How can a small helical protein grip a surface where greasy side chains lie among lysines and arginines? It must cover the nonpolar patches without stranding charges away from water. Here the surface belongs to RNA polymerase subunit sigma-24 from the Bacteroidota/Chlorobiota group, and the binder is a 73-residue minibinder. Every structure and binding outcome below is computed, not measured.

Target: MHFASDEDLLTRIRSGSDQAFTELYNKYRRRLLAYCYRLLQDPIAAEDVVQIAFQRAFESLSSLDKPELFFYWLFSIARNEVYGRIRKTRRNGTPISIEEEDIWADETPHDQVVRKETSEIVQLLLNQLKVEYREVLVLRQYDKLSYAEIAAITGDTVSSVESRLFKARKALAKKLAPYFV

Starting binder: SYEEELEELFEFLVELALRYLERIANNPELRAEIVREARNELREFLEERLAASPEVREEFERLAEEGRRERRR

Co-folded model of the target and the binder:
């Protein structure tokens, strides 16, 4: 799908364009949802976070100095909500449930079945990692972000991101290596 | 350096694995062929890019052994 530039869309959104809002939402919704799902492992919670993140981003749009940073800023808002939910789940001792996936069965069965099978295999491996390791791998390997771009999303230094990626990759390599030796 | 080569190996292995797992999911009847291709690609990487780094290869083999042990029944 071809989209207008973020600068063009954001300018029109600030002038009240519902069409530009919808276009910007559609431009980033799938990537943001995939990121949230890979971290939360709960499709209902992931959809909620996506909606909250876009709402907060547009309510605080004046805080964004440069339109080319919208993607990283949007992801940082979503990230904060994701981690808040993970912290609440851990403190309450209640695991995040996936039994509610029946709610999804009617909307996108064909796409979800194929992607679920691939996603389930990859997700099982990622689930064995700390969420902080899982996050940097998702951002690096699926979204192809540089260390500096990841640091912009996570609020860490570039050096901290680099160290975390090394540790995350080593942890995943240990789980994968038996299948290749 | 040793650390840089380990990082290169781990990055390559992760990227390789994610790519080939997707192919297996989309073509399950070709799993054996796809696994053989992945192993061959890893072998070529180890031989061509890390040939002077036997300690990196030894670390990889040690990680595989550790991973097997952590997989209990």
């Amino acid at each position: 799908m071809h989209f207008a530039s973020d600068e063009d869309l954001l300018t029109r959104i600030r002038s009240g364009s519902d069409q530009a809002f919808t276009e910007l939402y559609n431009k980033y919704r799938r990537r943001l949802l995939a990121y949230c799902y890979r971290l939360l492992q709960d499709p209902i919670a992931a959809e909620d976070v996506v909606q909250i993140a876009f709402q907060r981003a547009f309510e605080s749009l004046s805080s964004l100095d440069k339109p080319e940073l919208f993607f990283y800023w949007l992801f940082s808002i979503a990230r904060n909500e994701v981690y808040g939910r993970i912290r609440k789940t851990r403190r309450n001792g209640t695991p995040i449930s996936i039994e509610e996936e029946d709610i999804w069965a009617d909307e996108t069965p064909h796409d979800q079945v194929v992607r679920k099978e691939t996603s389930e295999i990859v997700q099982l491996l990622l689930n064995q990692l700390k969420v902080e390791y899982r996050e940097v791998l998702v951002l690096r390997q699926y979204d192809k972000l540089s260390y500096a771009e990841i640091a912009a999303i996570t609020g860490d230094t570039v050096s901290s991101v680099e160290s975390r990626l090394f540790k995350a990759r080593k942890a995943l390599a240990k789980k994968l290596a038996p299948y290749f030796v | 350096s040793y650390e840089e080569e380990l990082e290169e190996l781990f990055e390559f292995l992760v990227e390789l694995a994610l790519r080939y797992l997707e192919r297996i999911a989309n073509n399950p009847e070709l799993r054996a062929e796809i696994v053989r291709e992945a192993r061959n690609e890893l072998r070529e990487f180890l031989e061509e890019r890390l040939a002077a780094s036997p300690e990196v290869r030894e670390e990889f083999e040690r990680l595989a052994e550790e991973g097997r042990r952590e997989r209990r029944r």

Residues numbered above 100 are the target's, and all others are the binder's. Each trial mutates the current lead, initially the starting binder, and is judged against it.

Q: In helix 3, Leu63 rests against the target's Lys170 and Lys174, Gly67 grazes Lys174 and Pro178, and Arg68 meets Pro178. What does L63D/G67K/R68L do?

A: Predicted binding is weaker. No reliable pose emerges, so contacts cannot explain why.

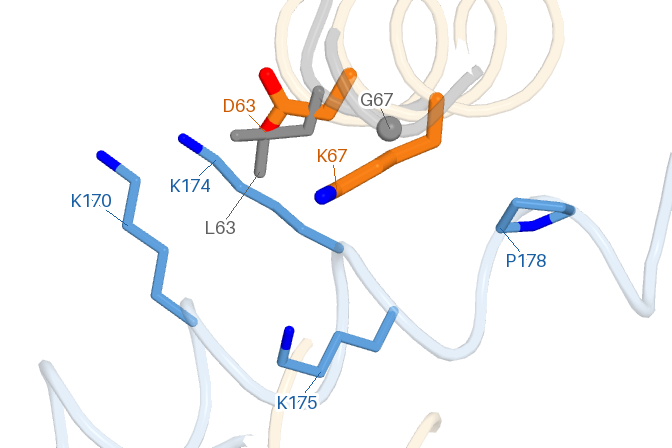
G67K and L63D near Lys170 and Lys174, with old side chains gray, new ones orange and target residues blue. Each close-up shows one of several predicted models, with close polar atoms joined by dashes; the discussion ignores those that don't recur across predictions.

Q: In helix 1, Glu15 brushes Gln141, while Leu21 contacts Ile121 and Leu125. How does E15H/L21Y fare?

A: It weakens predicted binding. Tyr21 reaches Trp104, Ile121 and Val122, but His15 finds no steady partner. Either losing the glutamate or placing a hydroxyl among nonpolar groups could be responsible.

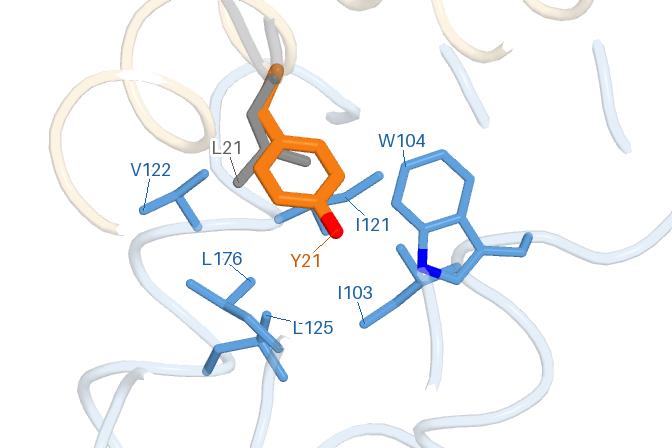
L21Y with Trp104, Ile121, Val122 and Leu125.

Q: Leu6 touches Phe166, Leu18 touches Val122 and Gln141, and helix 3's Phe60 covers Ala177 and Val181. What follows from L6P/L18M/F60L?

A: Predicted binding is much weaker, and the binder cannot be placed confidently. Proline may disrupt helix 1, though its effect is not isolated.

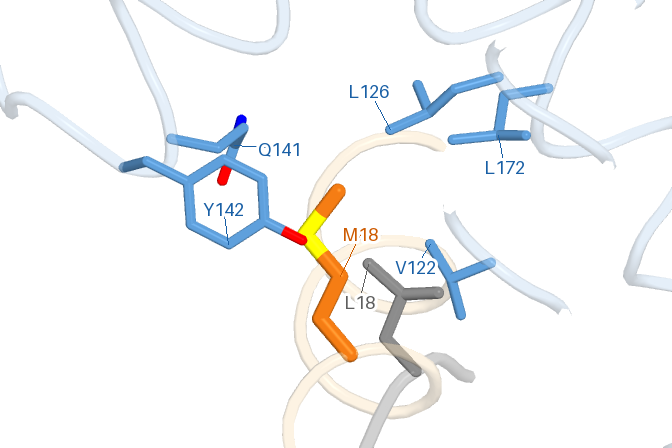
L18M beside Val122, Gln141 and Tyr142.

Q: Phe10 spans Phe166, Arg169, Lys170 and Ala173, and Leu18 meets Val122 and Gln141. What about F10A/L18W?

A: The result is weaker predicted binding. Trp18 adds Tyr142, but Ala10 keeps only Arg169, the binder shifts, and Leu6 leaves Phe166. Uncovering Phe166 may outweigh any benefit from the larger ring.

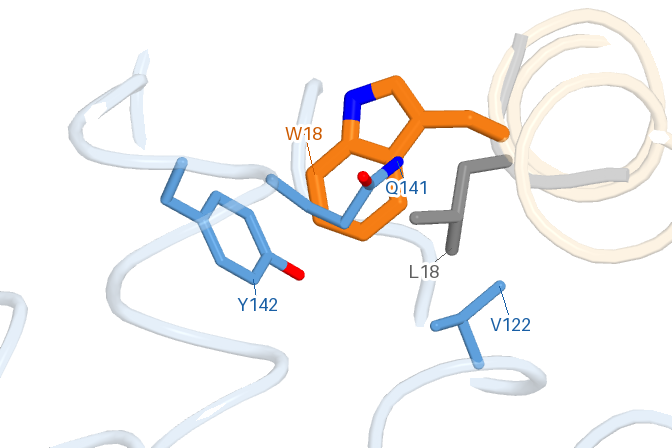
L18W with Val122, Gln141 and Tyr142.

Q: Glu15 skims Gln141, Glu22 meets Thr118, and Ala64 contacts Ala177 and Val181. Helix 2's Arg39 lies against Phe180 and hydrogen-bonds to the Tyr179 backbone. What comes of E15N/E22M/R39F/A64Y?

A: Predicted binding becomes much weaker, with no dependable pose. Phenylalanine cannot supply arginine's hydrogen bond, but the cause remains unresolved.

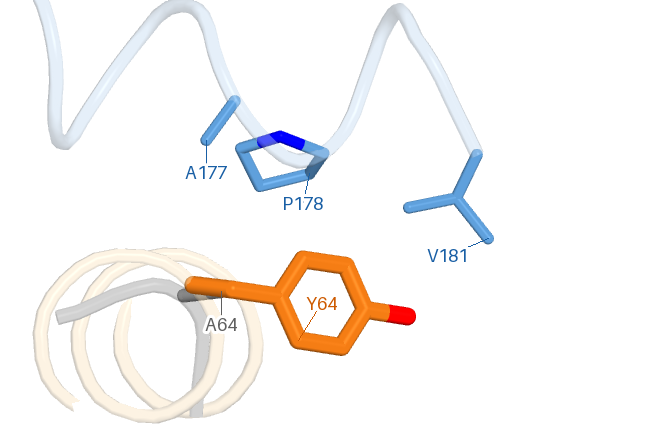
A64Y near Ala177, Pro178 and Val181.

Q: Leu18 sits against Val122 and Gln141, and Leu21 against Ile121 and Leu125. What is the effect of L18F/L21F?

A: Predicted binding is much stronger, and this becomes the current lead. Phe18 adds Tyr142 to leucine's contacts, while Phe21 meets Ile121, Val122 and Leu176. The neighboring rings probably fill this largely nonpolar patch more completely, though their shares cannot be separated.

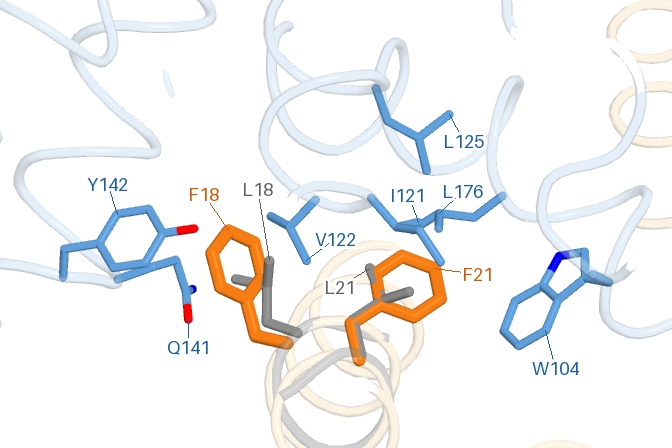
L18F and L21F among Ile121, Val122, Gln141, Tyr142 and Leu176.

Q: Val14 nestles against Gln141, Arg169 and Leu172, Ala38 against Phe180, and Leu63 against Lys174. How does V14A/A38M/L63A compare?

A: It gives much weaker predicted binding. Met38 and Ala63 keep their partners, but Ala14 retains only Arg169, and Glu70 loses its salt bridge to Lys174. The shorter side chains may leave gaps.

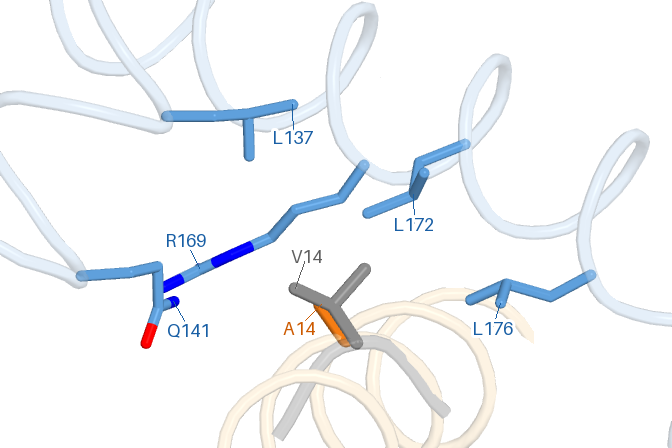
V14A with Gln141, Arg169 and Leu172.

Q: Besides Val14's contacts with Gln141, Arg169 and Leu172, Glu15 now hydrogen-bonds to Gln141 and Ala25 touches Ser119. Helix 2's Val35 has no steady partner. What happens with V14H/E15H/A25H/V35S?

A: Predicted binding is much weaker. His14 loses Arg169, His15 drops the hydrogen bond, His25 only grazes Arg115, and Ser35 stays unengaged. Hydrogen bonds from Arg39 and Arg71 to Tyr179 also vanish. Histidine may fit poorly around Gln141.

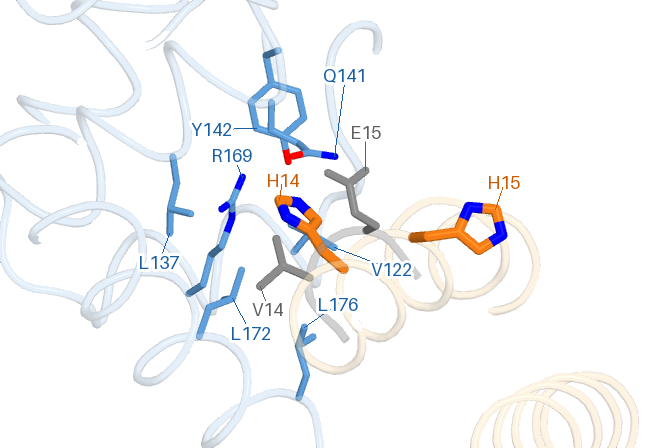
V14H and E15H near Gln141, Arg169 and Leu172.

Q: Glu7 contacts Phe166, Ala17 faces Leu176, Phe18 covers Val122, Gln141 and Tyr142, and Arg68 meets Pro178. What does E7V/A17M/F18N/R68F bring?

A: Much weaker binding is predicted, in a shifted pose. Val7 and Phe68 keep their partners, and Met17 adds Val122 and Leu125. Asn18 holds only Tyr142, with a hydrogen bond that probably cannot replace the ring's packing.

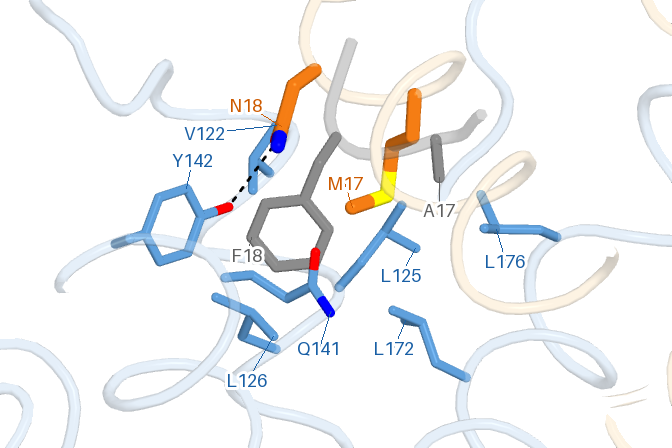
F18N and A17M with Val122, Leu125, Tyr142 and Leu176.

Q: Val14 touches Gln141, Arg169 and Leu172, and Phe60 touches Ala177 and Val181. Does V14L/F60I matter?

A: Predicted binding is weaker. Leu14 keeps only Leu172, and Ile60 only Ala177. Both remain hydrophobic, which suggests that shape counts too.

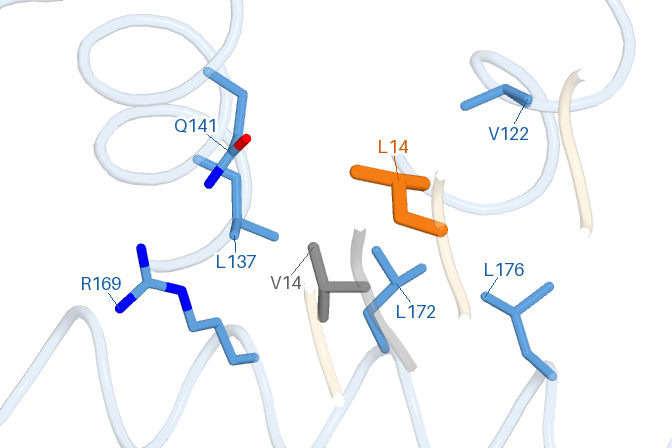
V14L among Gln141, Arg169 and Leu172.

Q: Glu15 hydrogen-bonds to Gln141, Leu63 meets Lys174, and Ala64 meets Ala177 and Val181. How about E15K/L63F/A64V?

A: Predicted binding weakens. Phe63 spreads over Lys170, Ala173 and Lys174, but Lys15 merely brushes Gln141, and Val64 and Phe60 leave Ala177. Lost hydrogen bonds from positions 15 and 39 may offset the added coverage.

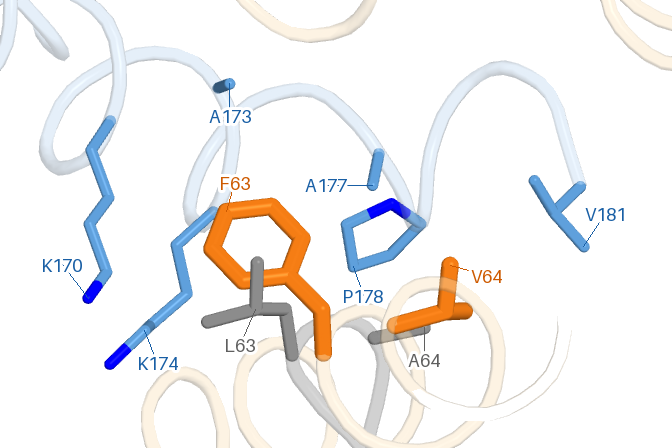
L63F and A64V along Lys170, Ala173, Lys174, Ala177 and Val181.

Q: Phe10 lies across Phe166, Arg169, Lys170 and Ala173, with Glu11 against Arg169. What results from F10Y/E11M?

A: Predicted binding is essentially unchanged, so the current lead stays. Both replacements keep the same partners, suggesting some tolerance here.

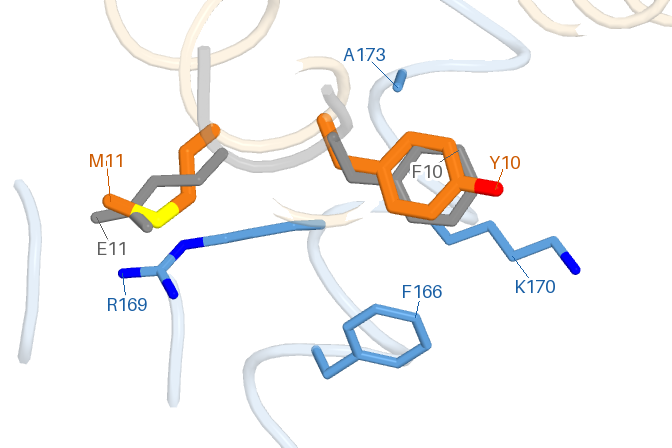
F10Y and E11M with Phe166, Arg169, Lys170 and Ala173.

Q: Phe10 still covers that patch, Leu13 contacts Ala173 and Phe180, and Glu22 has no steady partner. Where does F10L/L13I/E22R lead?

A: Predicted binding is stronger, and all three mutations carry forward. Leu10 keeps Phe166 and Lys170, Ile13 meets Ala173 and Leu176, and Arg22 sits near the like-charged Lys144. Lys170 gains a salt bridge from Glu59 and packing from Leu63. Those contacts also appeared in losing variants, so they do not fully explain the gain.

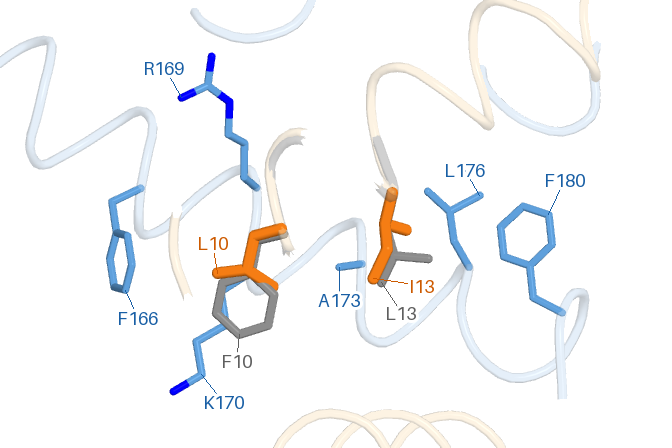
F10L and L13I near Phe166, Lys170, Ala173 and Leu176.

Q: In helix 1, Glu5 and Tyr20 lack steady target contacts and Glu7 touches Phe166, while helix 3's Phe60 covers Ala177 and Val181. What does E5K/E7A/Y20M/F60Y do?

A: It strengthens predicted binding and becomes the current lead. Lys5 remains unengaged, Ala7 keeps Phe166, and Tyr60 only skims Ala177. Met20 reaches Phe180, Leu6 regains Phe166, and Arg39's backbone hydrogen bond moves from Tyr179 to Val181. Better coverage of the two target phenylalanines may contribute.

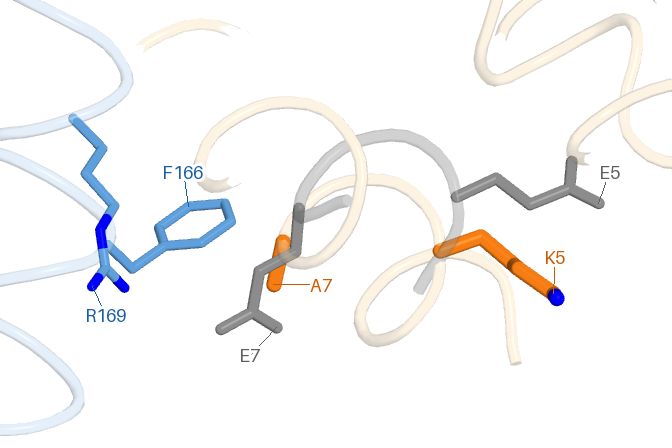
E7A and E5K near Phe166 and Arg169.

Q: Helix 1's Ile24 grazes Thr118, Leu63 rests on Lys170 and Lys174, and Arg71 meets Pro178. How does I24V/L63K/R71E fare?

A: Predicted binding is weaker. Val24 settles against Thr118, but Lys63 and Glu71 disengage, and the Glu59 salt bridge to Lys170 disappears. The target's lysines may repel Lys63.

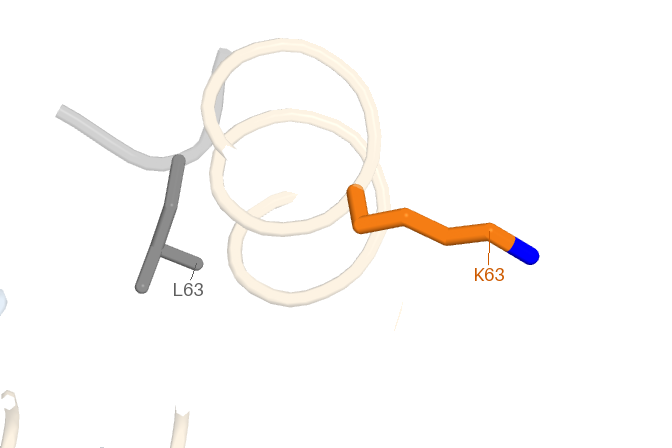
L63K on the binder, with no target residue near enough to draw.

Q: Met20 contacts Phe180, Leu63 the two lysines, and Arg71 Pro178. What follows from M20P/L63H/R71K?

A: Predicted binding turns much weaker, and the pose is uncertain. Proline lacks the backbone NH that a helix uses and could distort helix 1, but the other mutations may share responsibility.

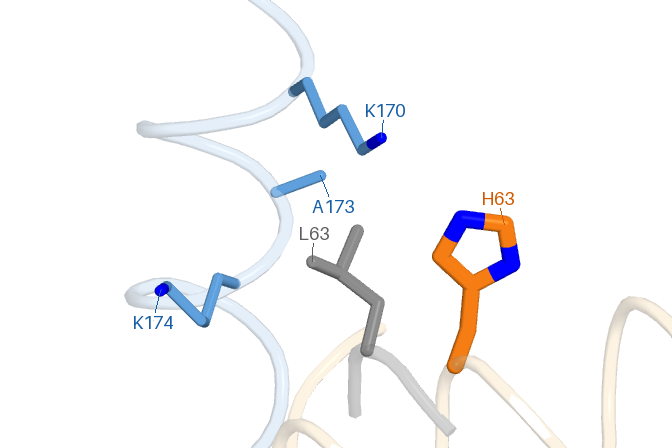
L63H beside Lys170, Ala173 and Lys174.

Q: Phe18 covers Val122, Gln141 and Tyr142, and Leu63 leans on Lys170 and Lys174. What is the outcome of F18M/L63A?

A: Predicted binding is much weaker. Met18 keeps the same partners, but Ala63 hardly reaches Lys174, and Glu15 loses its hydrogen bond to Gln141. A flexible chain may fill space less well than a ring, and alanine probably leaves the lysine stems uncovered.

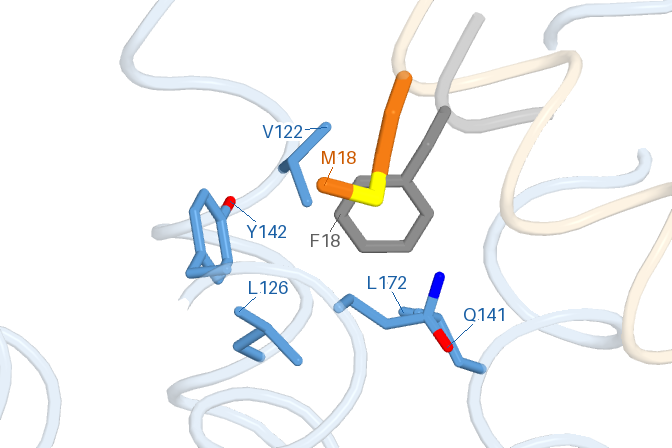
F18M with Val122, Gln141 and Tyr142.

The best design combines L18F/L21F, F10L/L13I/E22R and E5K/E7A/Y20M/F60Y. Its modelled interface is confident, and its predicted binding is much stronger than the starting binder's.

Final binder: SYEEKLAELLEFIVELAFRMFRRIANNPELRAEIVREARNELREFLEERLAASPEVREEYERLAEEGRRERRR

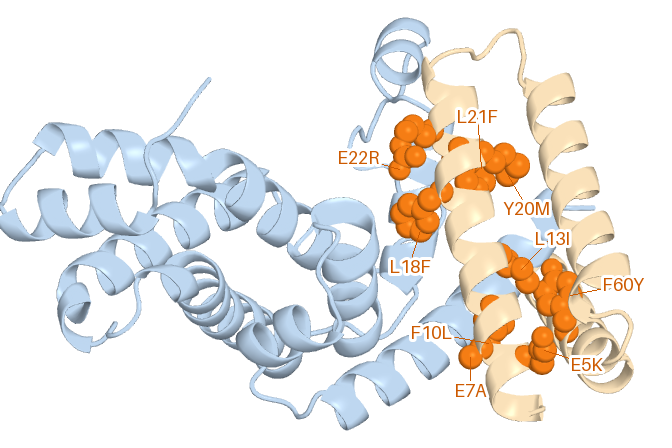
The final complex, with the target pale blue, the binder pale orange and mutated side chains as orange spheres.

The predictions favor a nonpolar face on helix 1: phenylalanines at 18 and 21 around the target's Val122, valine at 14 between Gln141, Arg169 and Leu172, and leucine or an aromatic ring at 10 against Phe166. Binder residues Leu16, Ala17, Met20, Ala38 and Leu42 surround Phe180. Polar support comes from Glu11 with Arg169, Glu15 with Gln141, and Arg39 with the target's terminal backbone. On helix 3, Leu63 covers the carbon stems of Lys170 and Lys174 while Glu59 and Glu70 pair with their charges.

The predictions disfavor helical prolines, alanine at 10, asparagine or methionine at 18, and the replacements tried for Val14, Glu15 and Leu63. Because every trial changed several residues, these preferences are inferences from combinations.